# Variants of a nanobody against ribosome-binding factor A

The target was ribosome-binding factor A from Acholeplasmataceae.

Target sequence: MSISLERLQSLFLRELAVIVNKDRKIKGQMYFNITEVRITKDRSIATIFYTILSDEKEDLERANEILNSLNKQIRLELSKKVRDIRRMPELKFKYDDTLAYGNKIDKILKELNTKTE

Starting nanobody, numbered sequentially along the chain: EVQLVESGGGLVQPGGSLRLSCAASGRTGGLDVMAWYRQAPGKGRELVAGIWNGGYTRYADSVKGRFTISRDNAKNTLYLQMNSLRPEDTAVYYCAAAEVRIDSDGDYIVGDVDYWGQGTLVTVSS

Co-folded model of the target and the binder:
């Protein structure tokens, strides 16, 4: 009776939004909006997409540094809140660039393979 | 499992309109993409329009401005409004759905359509 990937991704999104906005070690450094969580089929890696309130290069670099430096701590807090899994995936934080997002989705729609039978 | 059932096809005169529907049932959570494909006699299936779960849409050049794709998440139904129909739009129209996977680097994996409907025939003729 394992949780489905879709449900796990939704659970991670909800819990990570709480963790990054309320965690004592993160609070006040920067506001992170978690936009999507995608987990690999084997559940070994979770990619957490996020935005910040700025598009300035310095702020983007600082956001990346904050999340990377706190990755282990964030993962530990997440594991305390998500107990129904055998192994917590590794977390990878990835900035959600709106322009790159649209191009990526357009490519998926264009290249989706139709040769099945 | 997911089942897709198309409806709304038929015979229509050039310049006319049709609205196709695709009802999705079963385990429909996690369908990231829904799309309409069509297959004219002697040709391969081609994308007509696609819609991403977040609302982003893509249209084939040949239908831009004439066709509109939409999705009703509450009803799990995909629509294709087809206006200003032309004889070259004659084809079997297929509803398609896919789950999009992500690799270990955080990039989406371009894969196969996961689910197909049975198709609905659209004939545009005098």
């Amino acid at each position: 009776m394992s949780i489905s990937l879709e449900r796990l991704q939704s659970l991670f999104l909800r819990e990570l939004a709480v963790i990054v906005n309320k965690d004592r070690k993160i609070k006040g450094q920067m506001y992170f909006n978690i936009t999507e969580v995608r987990i690999t089929k084997d559940r070994s890696i979770a990619t957490i997409f996020y935005t910040i309130l700025s598009d300035e290069k310095e702020d983007l670099e600082r956001a990346n540094e904050i999340l990377n430096s706190l990755n282990k701590q964030i993962r530990l807090e997440l594991s305390k809140k998500v107990r129904d899994i055998r192994r917590m995936p590794e977390l990878k934080f990835k900035y959600d660039d709106t322009l790159a997002y649209g191009n990526k989705i357009d490519k998926i729609l264009k290249e989706l393979n139709t040769k099945t039978e | 499992e997911v089942q897709l059932v198309e409806s709304g096809g038929g015979l229509v005169q050039p310049g006319g309109s049709l609205r196709l529907s695709c009802a999705a049932s079963g385990r429909t959570g996690g369908l990231d993409v829904m799309a309409w494909y069509r297959q004219a006699p002697g040709k391969g299936r081609e994308l007509v329009a696609g819609i991403w779960n977040g609302g982003y849409t893509r249209y084939a050049d040949s239908v831009k401005g004439r066709f509109t794709i939409s999705r009703d998440n509450a009803k799990n139904t995909l629509y294709l409004q087809m206006n200003s129909l032309r004889p070259e739009d004659t084809a079997v129209y297929y509803c398609a759905a896919a789950e999009v996977r992500i690799d270990s680097d955080g990039d989406y994996i371009v894969g196969d359509v996961d689910y197909w409907g049975q198709g609905t025939l659209v004939t545009v003729s005098s």

All structures and changes in binding described here were computed, not measured.

## I102W

Swapping I102 for tryptophan in the binder's CDR3 lowered predicted affinity relative to the starting design, which remained the template (the best design so far). Neither molecule could be placed reliably on the target, so no contact explained the loss.

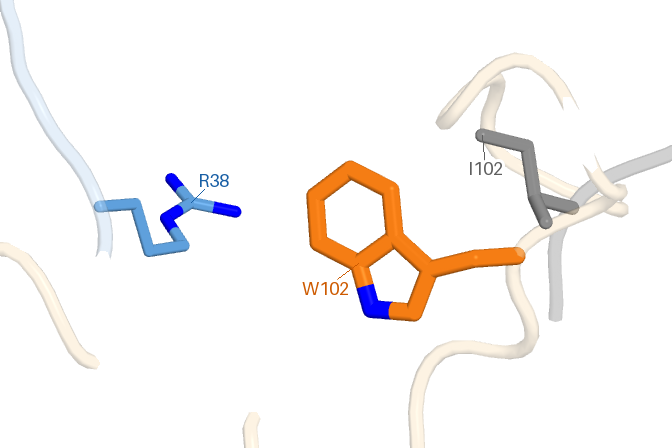
I102W near target R38, with the old binder laid onto the new pose, the old side chain gray, the new one orange and target residues blue. Only one of the repeated predictions is pictured each time, with dashes for its possible hydrogen bonds; only those that persist from model to model count as bonds in the text.

## D32E

Predicted affinity was lower with D32E in CDR1. The swap kept the negative charge and added a methylene group, but both complexes were too uncertain to show why that mattered.

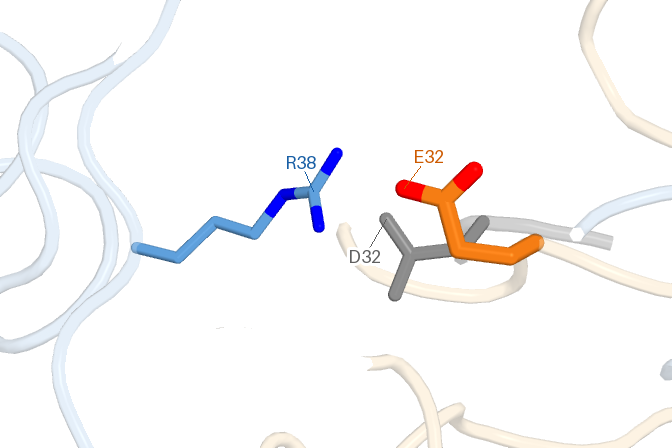
D32E with target R38.

## Y56N+Y108D

The double mutant Y56N+Y108D had lower predicted affinity. Aromatic rings in CDR2 and CDR3 gave way to smaller polar groups. There was no dependable structure before or after, and the effects of the swaps could not be separated.

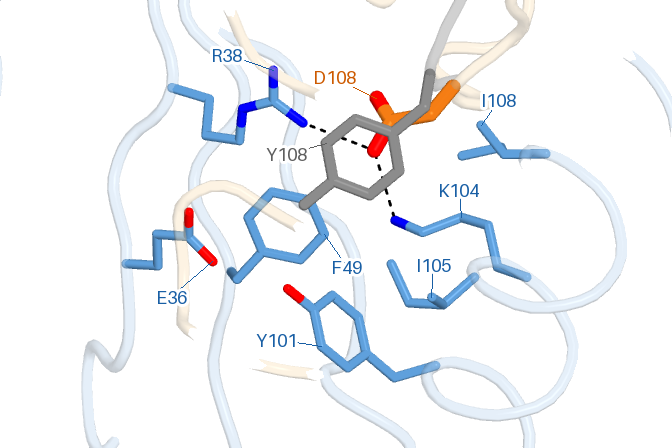
Y108D with target residues including E36, R38, F49 and Y101.

## V110M+D114A

Together, the CDR3 swaps V110M+D114A gave higher predicted affinity, and this mutant became the template. The binder now had a credible position on the target. Its M110 lay against target I108, E111, L112 and K115, while its A114 grazed target L112 and K115.

A long, flexible methionine plausibly suited the nonpolar side of this target helix, though removing the aspartate may also have helped. Neither swap was tested alone.

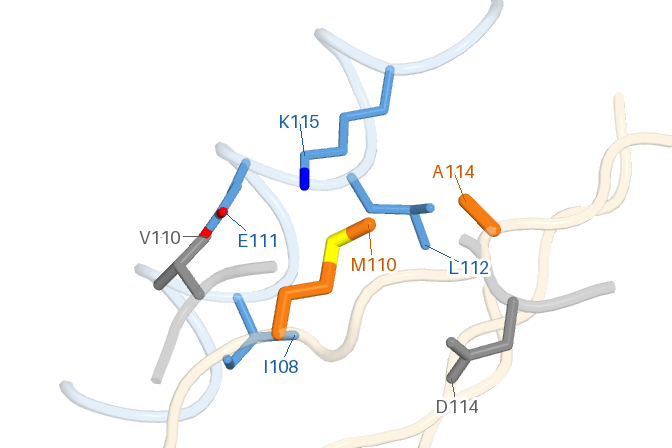
V110M+D114A with target I108, E111, L112 and K115.

## V33Y

V33Y in CDR1 reduced predicted affinity. The valine had made only light contact with target I108 and L109, and the mutant had no trustworthy pose. Light contact need not mean spare room, and tyrosine was probably too bulky.

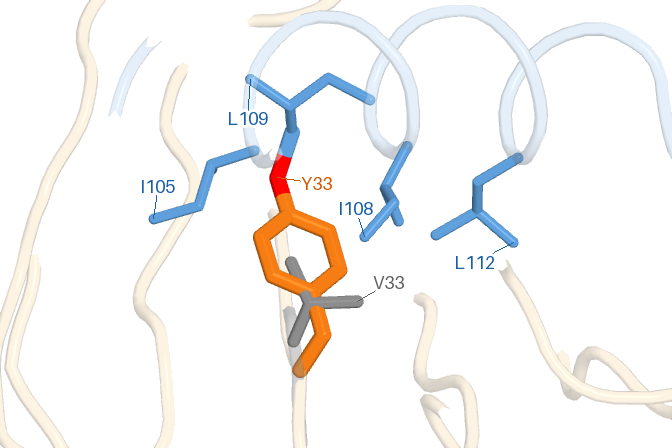
V33Y with target I105, I108, L109 and L112.

## R58K

With R58K in CDR2, predicted affinity was about the same, and the template kept arginine. Lysine reproduced both the packing against target D106 and L109 and the salt bridge to D106, as might be expected of another long, positive side chain.

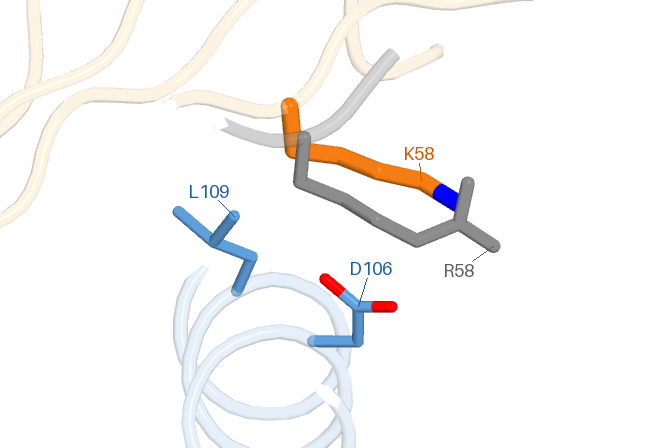
R58K with target D106 and L109.

## Y56H+D103L

Predicted affinity fell with Y56H+D103L. In the template, binder Y56 rested on target Y101, G102 and I105, whereas D103 in CDR3 only brushed target T40. The mutant's placement was uncertain. A smaller, more polar histidine may have covered the helix less well, but the leucine could also have been responsible.

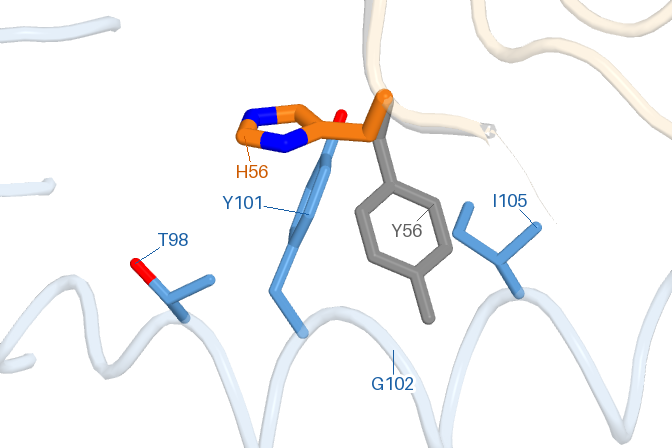
Y56H laid onto the earlier design's pose, with target T98, Y101, G102 and I105.

## A35F

The CDR1 swap A35F made predicted affinity much lower. Alanine had just reached target L109, and with phenylalanine no reliable complex emerged. Although the nearby target surface was hydrophobic, the ring probably crowded either that surface or the binder's own side chains.

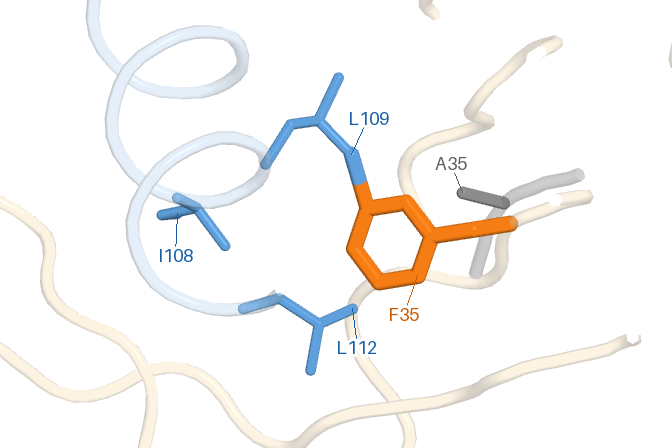
A35F with target I108, L109 and L112.

## R58E

Reversing a charge with R58E left predicted affinity essentially unchanged, and the template stayed as it was. Glutamate lost the salt bridge and packing with target D106 but still leaned on target L109. Since arginine, lysine and glutamate all fared alike, that salt bridge apparently contributed little.

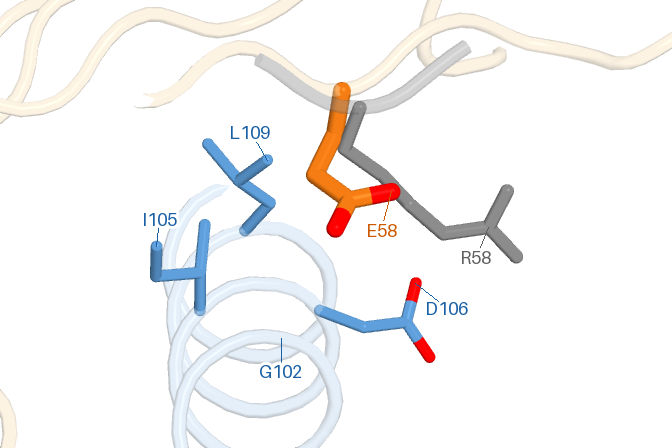
R58E with target G102, I105, D106 and L109.

## S104Y

Predicted affinity was much higher with S104Y in CDR3, and the swap was carried into the template. Serine had offered only a backbone hydrogen bond to target K92. Tyrosine kept that bond, settled against target T40, D42 and I45, and hydrogen-bonded to D42.

A ring tipped with a hydroxyl seemed well matched to this partly nonpolar, partly acidic patch. The gain came even though binder Y108 lost its contact with target K104.

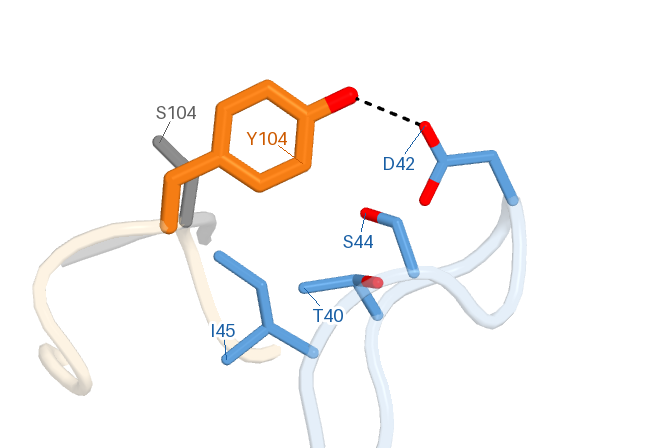
S104Y with target T40, D42, S44 and I45.

## Y104L+A114V

Y104L+A114V brought a large drop in predicted affinity, and the binding mode became unclear. Leucine lacked the ring and hydroxyl that had engaged target T40, D42 and I45, while valine added bulk where binder A114 had met target K115. Losing the tyrosine was a likely cause, although the valine's share remained unknown.

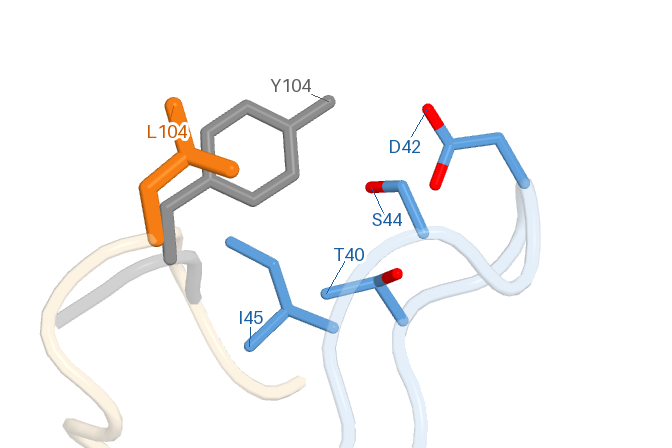
Y104L with target T40, D42, S44 and I45.

## I102D

For I102D, predicted affinity was far below the template's. Isoleucine had nestled against R38, I39, T40 and F49, on and beside the target's strands, and the mutant could not be positioned with confidence. Despite the positive R38 nearby, the site seemed to need nonpolar packing, and burying a carboxylate is generally costly.

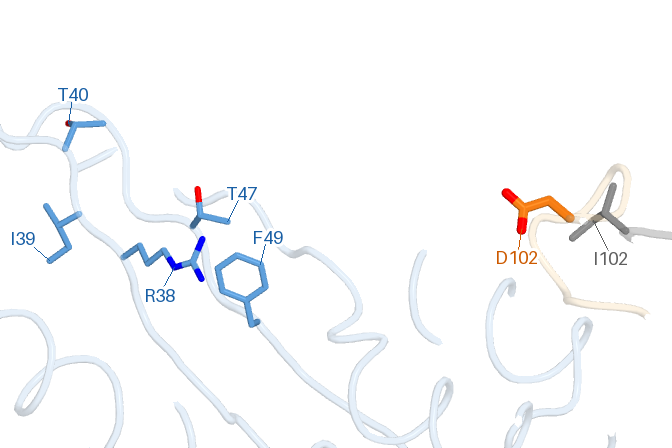
I102D with target R38, I39, T40, T47 and F49.

## W52I+I102Y

Combining W52I+I102Y lowered predicted affinity sharply and left no convincing pose. In CDR2, W52 had covered target Y101, I105 and I108 and hydrogen-bonded to Y101, something an isoleucine side chain cannot do. Tyrosine at binder position 102 may also have been too large for the site by target F49. Either swap could have caused the loss.

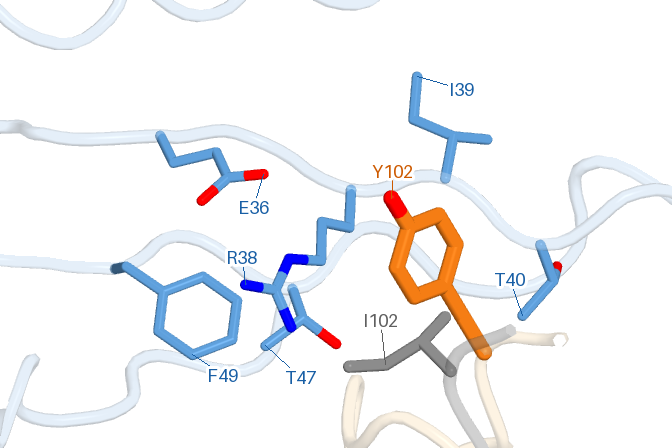
I102Y with target E36, R38, I39, T40, T47 and F49.

## W52T+Y104D

The mutant W52T+Y104D showed much lower predicted affinity, and its contacts could not be assigned. Threonine removed the broad ring that had lain on the target helix. Aspartate replaced the tyrosine beside target D42, where like charges might repel. Both explanations were plausible, and this mutant did not distinguish them.

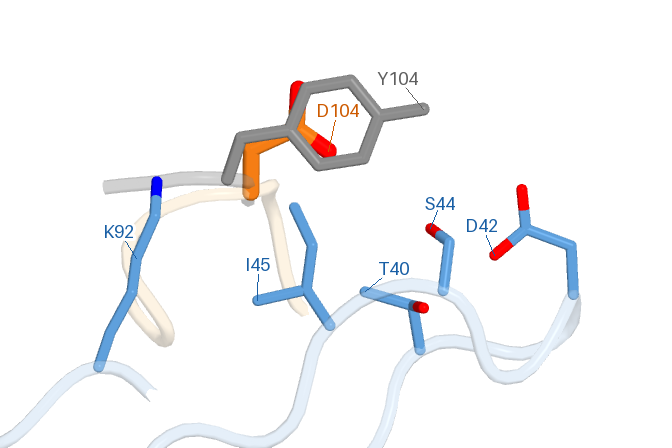
Y104D with target T40, D42, S44, I45 and K92.

## R101D

R101D in CDR3 raised predicted affinity and joined the template. Arginine had held a positive charge close to target K41, whereas aspartate formed a salt bridge with that lysine. Turning repulsion into attraction probably outweighed the accompanying loss of a salt bridge between binder D32 and target R38.

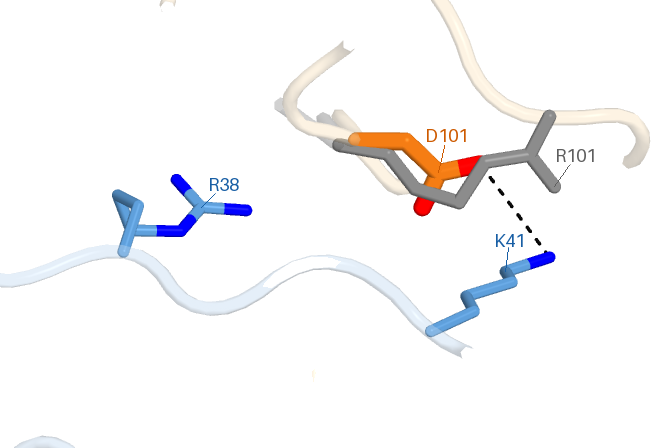
R101D with target R38 and K41.

## I102H

Much lower predicted affinity followed from I102H. The template's isoleucine still sat against target R38, I39, T40 and F49, but the mutant's position was doubtful. Taken with the tryptophan and aspartate results, this suggested a site suited to a moderately sized aliphatic side chain.

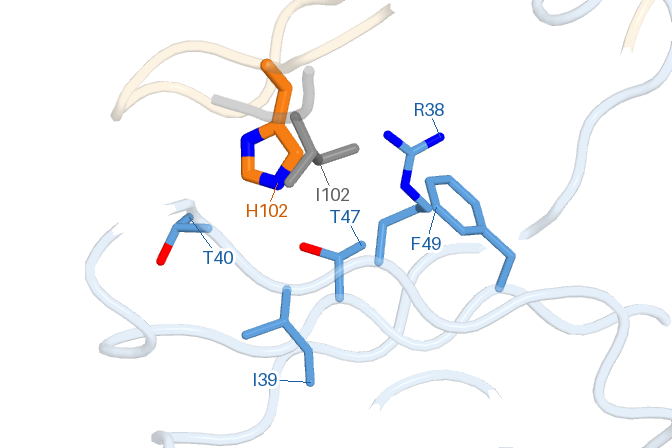
I102H laid onto the earlier design's pose, with target R38, I39, T40, T47 and F49.

## G30Y

G30Y in CDR1 made no appreciable difference to predicted affinity and was not kept. Glycine and tyrosine each only skimmed target E6, suggesting a position at the rim, where a ring had room but little to gain.

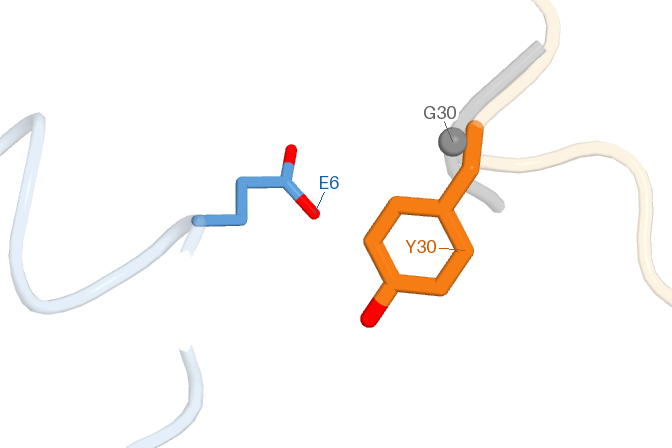
G30Y with target E6.

## The final design

The best design overall was R101D+S104Y+V110M+D114A. Its predicted affinity was much higher than the starting nanobody's, and its interface was modelled with moderate confidence.

Final sequence: EVQLVESGGGLVQPGGSLRLSCAASGRTGGLDVMAWYRQAPGKGRELVAGIWNGGYTRYADSVKGRFTISRDNAKNTLYLQMNSLRPEDTAVYYCAAAEVDIDYDGDYIMGDVAYWGQGTLVTVSS

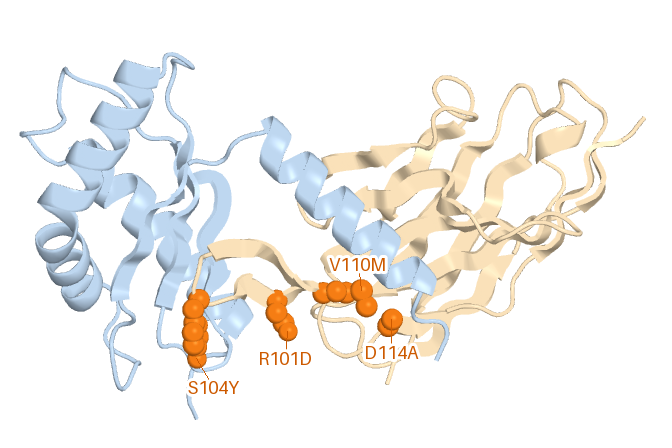
The whole final complex, with the target pale blue, the binder pale orange and side chains that differ from the start as orange spheres.

## What the predictions favored

The predictions favored a binder that covered both the target's strands and its C-terminal helix. On the strands and adjoining loop, CDR3 did best with aliphatic I102 against target R38 and F49, aromatic Y104 hydrogen-bonded to target D42, and acidic D101 opposite target K41. Binder Y108 spanned the two regions, touching target F49 and Y101.

Along the helix, the binder's aromatic W52 and Y56 covered target Y101 and I105, while flexible, nonpolar M110 met target I108 and L112 and small A114 sat by target K115. Support for these binder residues, and for Y108, was less direct because they were changed only in double mutants. Framework Y37, R45 and W116 also contacted the end of the helix but were never varied.

Binder position 58 tolerated either charge, and position 30 accepted a ring without benefit. The predictions disfavored bulky aromatics at binder positions 33 and 35, glutamate at 32, an acid or an aromatic ring at 102, a positive charge at 101, and combinations that removed W52, Y56, Y104 or Y108.